# Fitting a nanobody to an SH3 domain-containing protein

How can a binder cover a surface where acidic side chains lie beside aromatic rings? Carboxylates are costly to take out of water without a polar partner, while rings offer broad faces for packing. This site, on an SH3 domain-containing protein from *Roseibacillus persicicus*, presents both.

Target: MKKLTANADYEELDRNPLNLQLGQKVTVGEEDTTWPEWIWCQTDNGLSGYVPKNYLDLENSPQATVTNEFDGTILKVSKGEVIESEFELGGWHWCHDDEGKKGWLPNYLFRHALAE

Starting nanobody: QVQLQESGGGLVQAGGSLRLSCAASGHTFSRLNMGWFRQAPGKEREFVGAIKARGGTTSYADSVKDRFTISRDNAKNTVYLEMNNLKPEDTAVYYCAANKDPFIITLYPSLYDYWGQGTQVTVSS

The structures and the effect of every swap come from computer prediction, not measurement. Numbering is sequential along each chain rather than by antibody convention.

Initially, the binder's CDR3 lies across the target's aromatic residues and its D9 to L13 loop segment, while CDR1 and CDR2 reach nearby acids. Each design modifies the best one so far, the incumbent, and is compared with it.

## R31K and K52H

What follows from R31K in CDR1 with K52H in CDR2?

The modelled interface deteriorates sharply, and both swaps are dropped. Binder R31 had formed a salt bridge with target E30, and K52 with target E12 and D14. Mostly neutral histidine may replace lysine poorly, but the new pose is uncertain and neither swap is isolated.

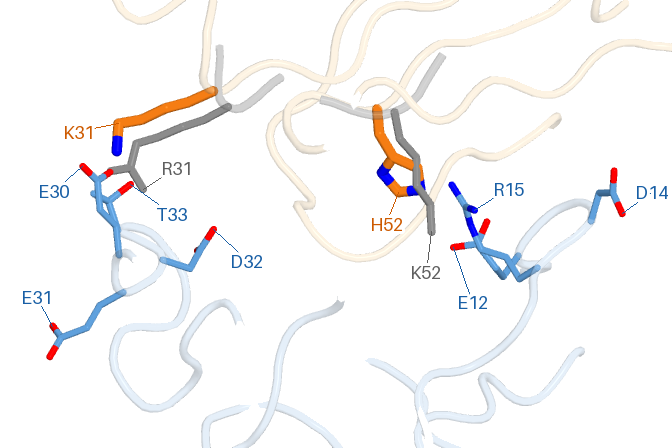
R31K and K52H near target E12, D14 and E30, with old side chains gray, new ones orange and target residues blue. Here and below, any dashes link polar atoms that lie close in one sampled model; the text counts only contacts that most of the models share.

## R54F and Y108R

How does the binder fare with R54F in CDR2 and Y108R in CDR3?

A large deterioration leaves the incumbent in place. There, binder R54 rests on target W40 and hydrogen-bonds to Y50, while binder Y108 lies along target D9, Y10 and E11. Phenylalanine cannot make that hydrogen bond, though without a reliable pose the cause stays open.

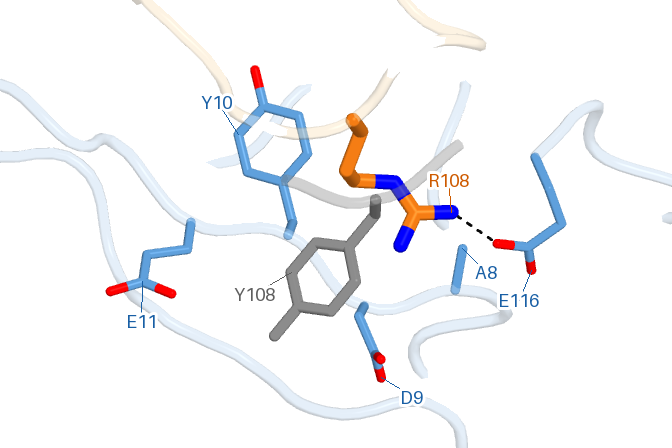
Binder Y108R beside target D9, Y10 and E11.

## R54Y and D101Y

What do two tyrosines, R54Y in CDR2 and D101Y in CDR3, do?

The modelled interface deteriorates, so neither stays. Binder D101 had hydrogen-bonded to target Y10 and Y108. Bulky rings might disrupt these bonds or those of binder R54, but the nanobody cannot be placed with confidence.

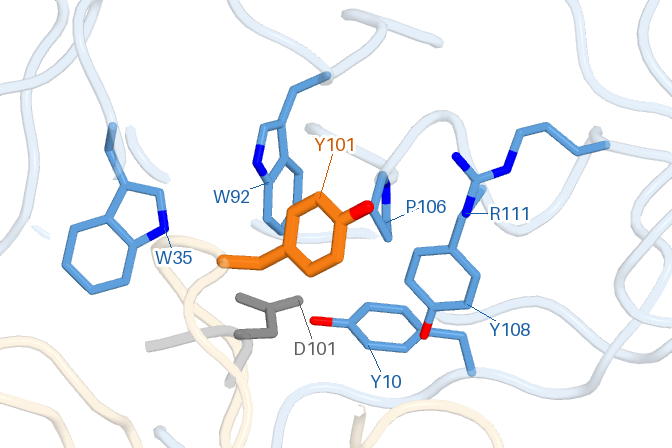
D101Y among target Y10, W35, W92 and Y108.

## K52S

What happens with K52S alone in CDR2?

This design deteriorates and is set aside. No dependable pose emerges, but short, neutral serine cannot reproduce lysine's salt bridges to target E12 and D14, which suggests that the charge matters.

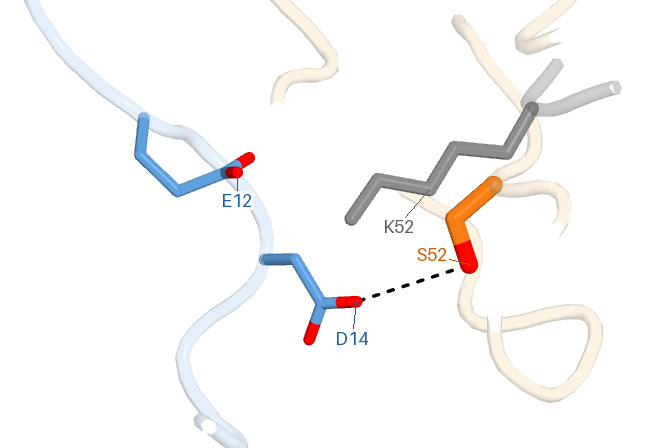
K52S beside target E12 and D14.

## K100D and D101T

How does CDR3 respond to K100D with D101T?

The modelled interface deteriorates greatly, and the incumbent stands. Binder K100 had only grazed target T34, whereas D101 had bonded to target tyrosines. Losing that carboxylate, or adding another near an acidic surface, could be responsible; the pose is too uncertain to tell.

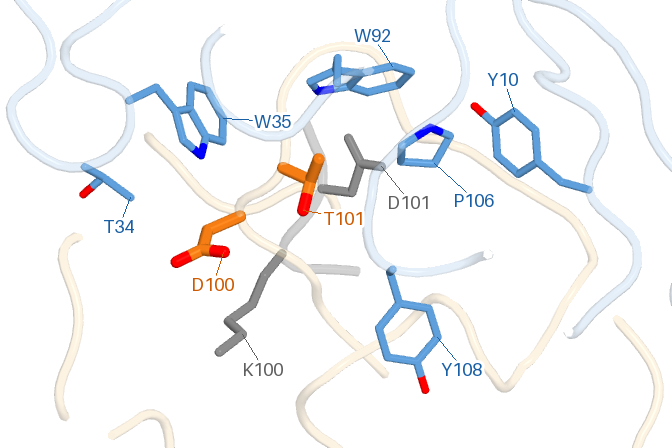
K100D and D101T near target Y10, T34 and Y108.

## L107R

What comes of L107R in CDR3?

The modelled interface improves, making this design the incumbent. Leucine had simply leaned on target L13. Arginine preserves that contact and adds a salt bridge to target E11, which apparently outweighs the like charge of target R15 nearby.

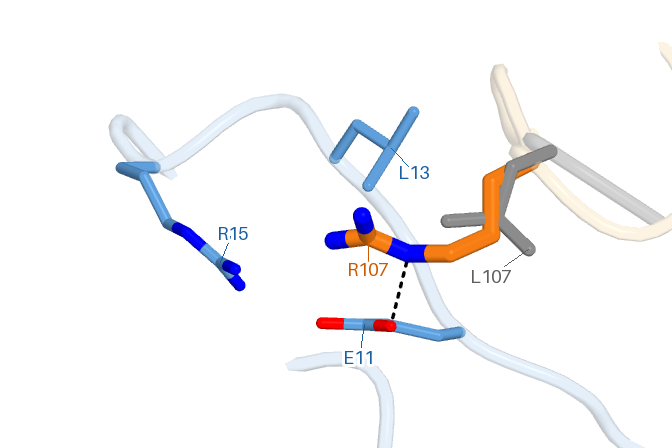
L107R with target E11, L13 and R15.

## I105H

Does I105H in CDR3 make a difference?

It brings a steep deterioration and is discarded. Isoleucine had made backbone hydrogen bonds with target E12 and L13. Histidine keeps the L13 bond and touches target D14, but the E12 bond disappears, as do the links from binder K52 to target E12 and binder D101 to target Y10. Despite some new contacts, the polar network seems disturbed.

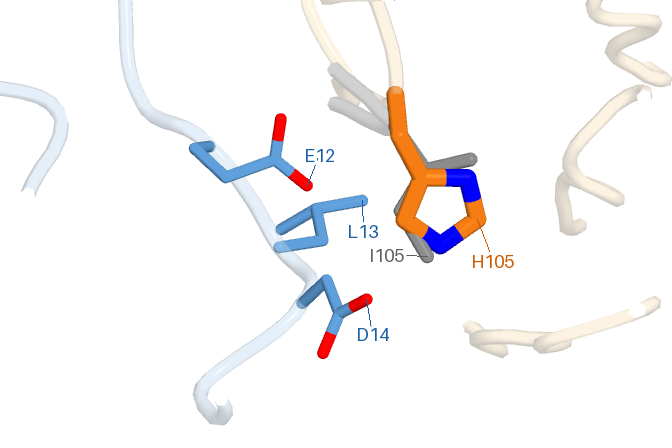
I105H against target E12, L13 and D14.

## F103Y

What does adding a hydroxyl to CDR3, through F103Y, do?

The modelled interface deteriorates, so phenylalanine stays. It sits among target D32, W35, W38, Y50 and W92, and tyrosine loses the W38 contact. The hydroxyl may be awkward to accommodate in this largely aromatic pocket.

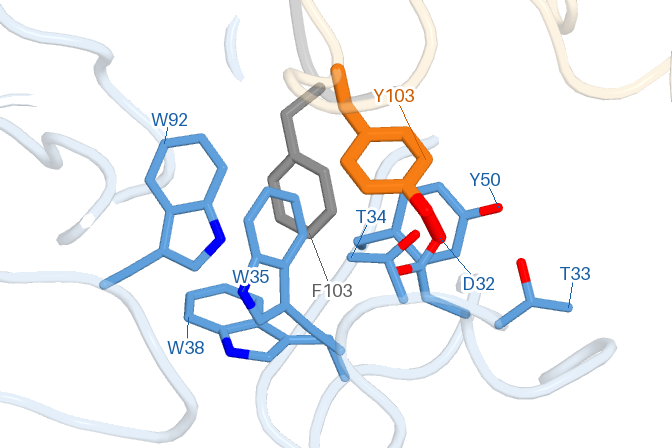
F103Y among target W35, W38, Y50 and W92.

## R54S and I104V

How do smaller side chains, R54S in CDR2 and I104V in CDR3, compare?

Together they cause a deterioration and are not kept. Serine still touches target W40 but lacks arginine's hydrogen bond to Y50. Valine retains isoleucine's contacts with target Y10, E12 and I74, although binder T106 loses its bond to the target E11 backbone. The missing hydrogen bonds are plausible causes.

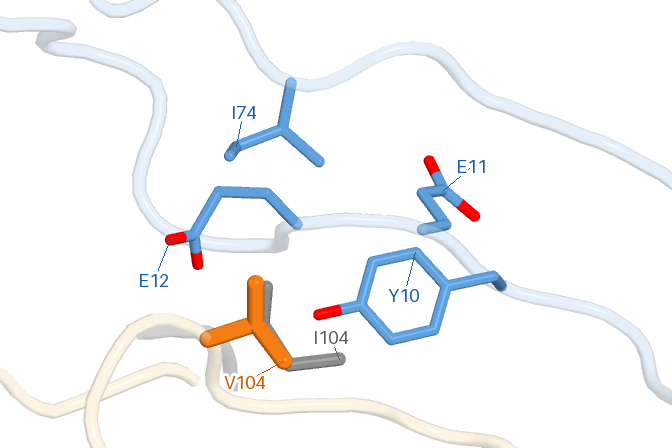
I104V beside target Y10, E12 and I74.

## F103M and Y108V

What if the binder's CDR3 takes F103M and Y108V?

The modelled interface holds about level, and the incumbent remains. Methionine keeps target W38, Y50 and W92 but leaves D32 and W35; valine touches only target D9. Binder P102 gains packing against target D32 and Y50, perhaps compensating.

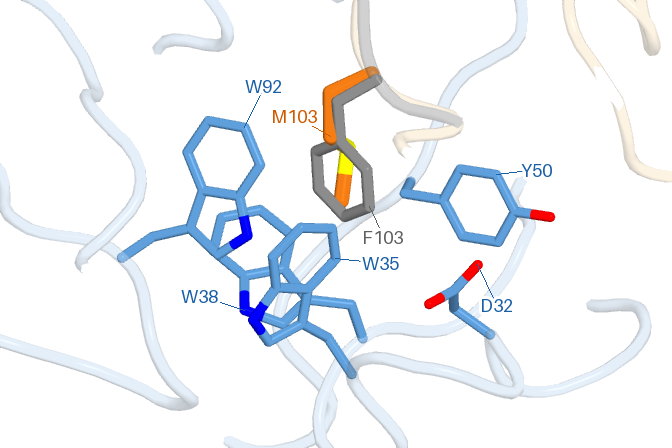
F103M among target D32, W35, W38, Y50 and W92.

## P102S

Where does P102S in CDR3 lead?

It improves the modelled interface and is carried forward. In the incumbent, proline had rested against target W35. Serine instead hydrogen-bonds to target D32, plausibly giving this acid a polar partner at the edge of the aromatic pocket.

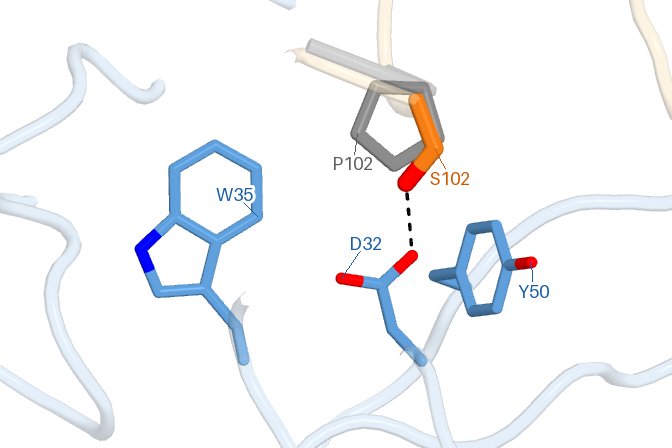
P102S near target D32, W35 and Y50.

## I104L

How does an exchange of isomers in CDR3, I104L, turn out?

The deterioration is large, and isoleucine is retained. Leucine still meets target Y10 and E12 but loses I74, while binder D101 parts from target W35. Branching near the backbone may matter, though these modest contact changes hardly explain the size of the effect.

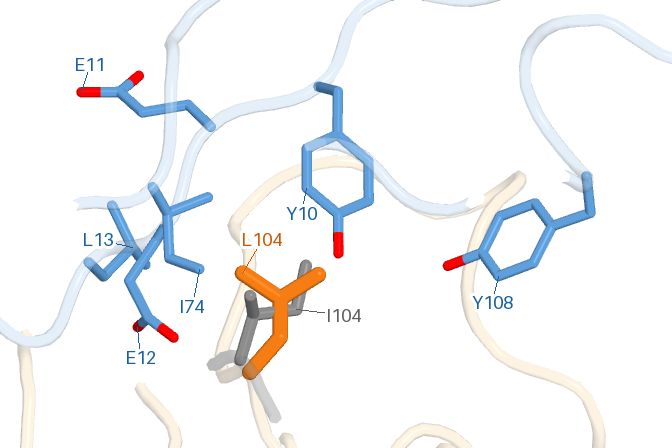
I104L near target Y10, E12 and I74.

## G55L and L111Y

What results from G55L in CDR2 with L111Y in CDR3?

The modelled interface deteriorates, and the pair is dropped. Glycine had just brushed target W40; leucine reaches S48. At binder position 111, tyrosine extends a contact with target Y10 to target D9 and Y108, hydrogen-bonding to the D9 backbone. However, binder D101 loses some packing and its bond to target Y10, which may cost more than is gained.

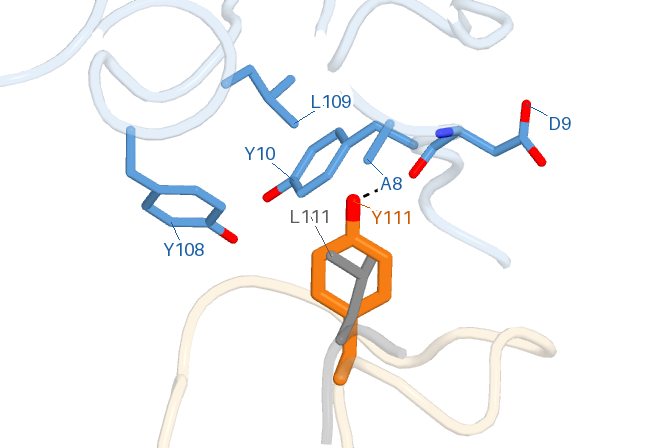
L111Y beside target D9, Y10 and Y108.

## T28S

Does T28S in CDR1 alter the picture?

The modelled interface is essentially unchanged, so threonine stays. Neither side chain makes lasting contact with the target, which probably explains the indifference.

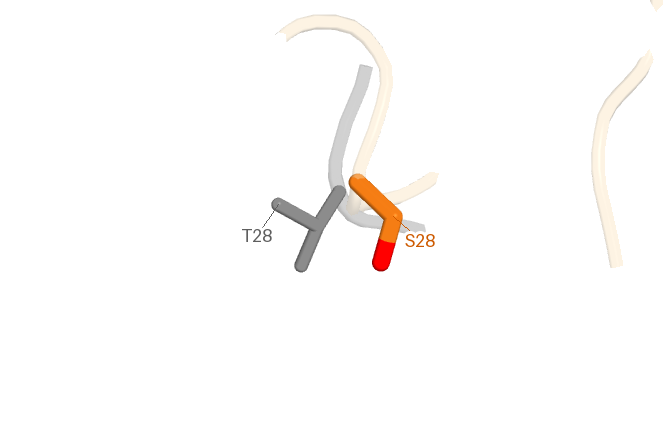
T28S, with no target residue close enough to draw.

## R107K

What is the effect of R107K in CDR3?

Little changes, and the incumbent keeps arginine. Lysine preserves the salt bridge to target E11, shedding both the packing on target L13 and the closeness to R15. Those differences may offset each other.

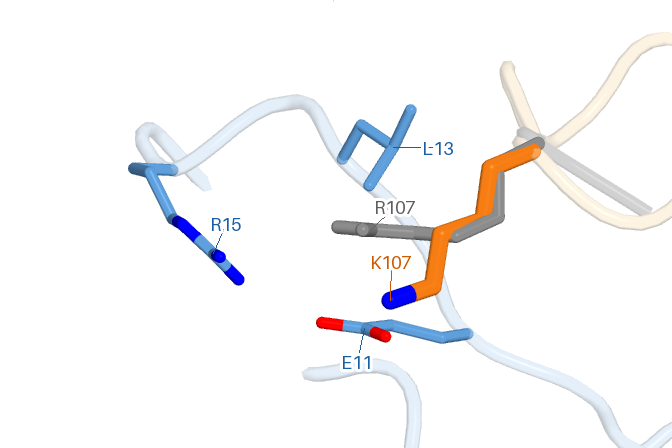
R107K with target E11, L13 and R15.

## R31T and N99L

How do R31T in CDR1 and N99L in CDR3 fare together?

The modelled interface improves, and both join the incumbent. Threonine gives up arginine's contacts with target E30 and T33, and binder R54 takes over the salt bridge to E30. Binder I104 loses target I74, and position 99 has no consistent target contact before or after. The new pairing may help, but neither swap can be credited alone.

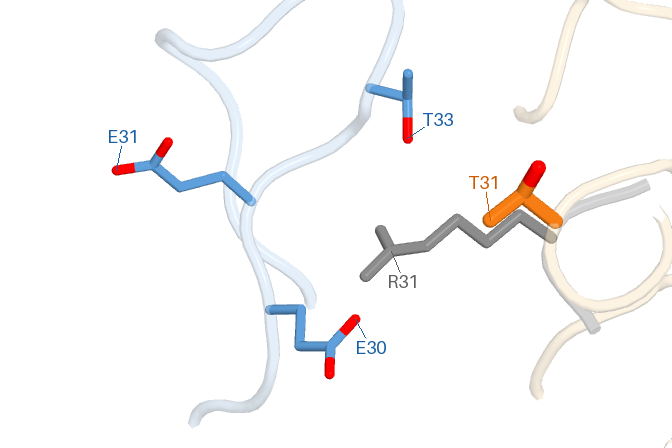
R31T near target E30, E31 and T33.

## G55N

What does G55N do in CDR2?

It leaves the modelled interface about where it was and is not adopted. Asparagine lies against target W40, which glycine scarcely reached, and hydrogen-bonds to target S48. The contacts do not explain why no gain follows.

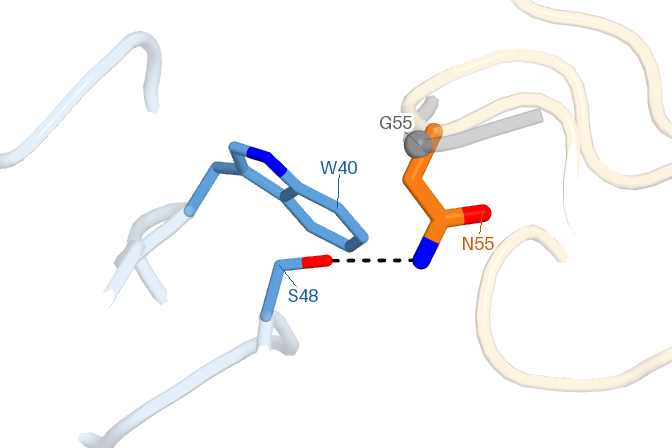
G55N beside target W40 and S48.

## What this target wants

The best design carries R31T, N99L, P102S and L107R. Its modelled interface is confidently predicted and greatly improved over the start.

Final nanobody: QVQLQESGGGLVQAGGSLRLSCAASGHTFSTLNMGWFRQAPGKEREFVGAIKARGGTTSYADSVKDRFTISRDNAKNTVYLEMNNLKPEDTAVYYCAALKDSFIITRYPSLYDYWGQGTQVTVSS

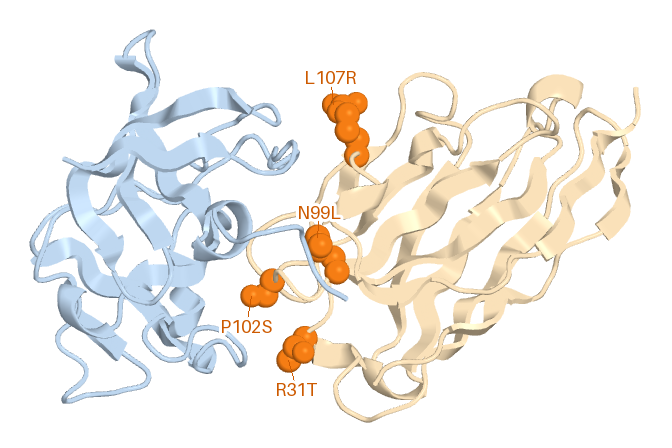
The final complex, with the target pale blue, the binder pale orange and side chains that differ from the start as orange spheres.

The predictions favor well-placed positive charges: binder K52 facing target E12 and D14, binder R54 facing target E30 and Y50, and arginine or lysine at 107 facing target E11. The charge at binder position 31 appears dispensable, at least alongside N99L.

In CDR3, they favor D101 bonding to target Y10 and Y108, serine at 102 for target D32, and a nonpolar side chain at 103 in the aromatic pocket: phenylalanine, or methionine when paired with binder Y108V. Isoleucines at 104 and 105 suit the target's Y10 to L13 segment.

They disfavor removing the charge at binder position 52, or placing tyrosine at 103, leucine at 104 or histidine at 105. Every design replacing binder R54 or D101 also deteriorates, though always with a second swap present. Added contacts at positions 55 and 111 bring no predicted benefit in the designs tried.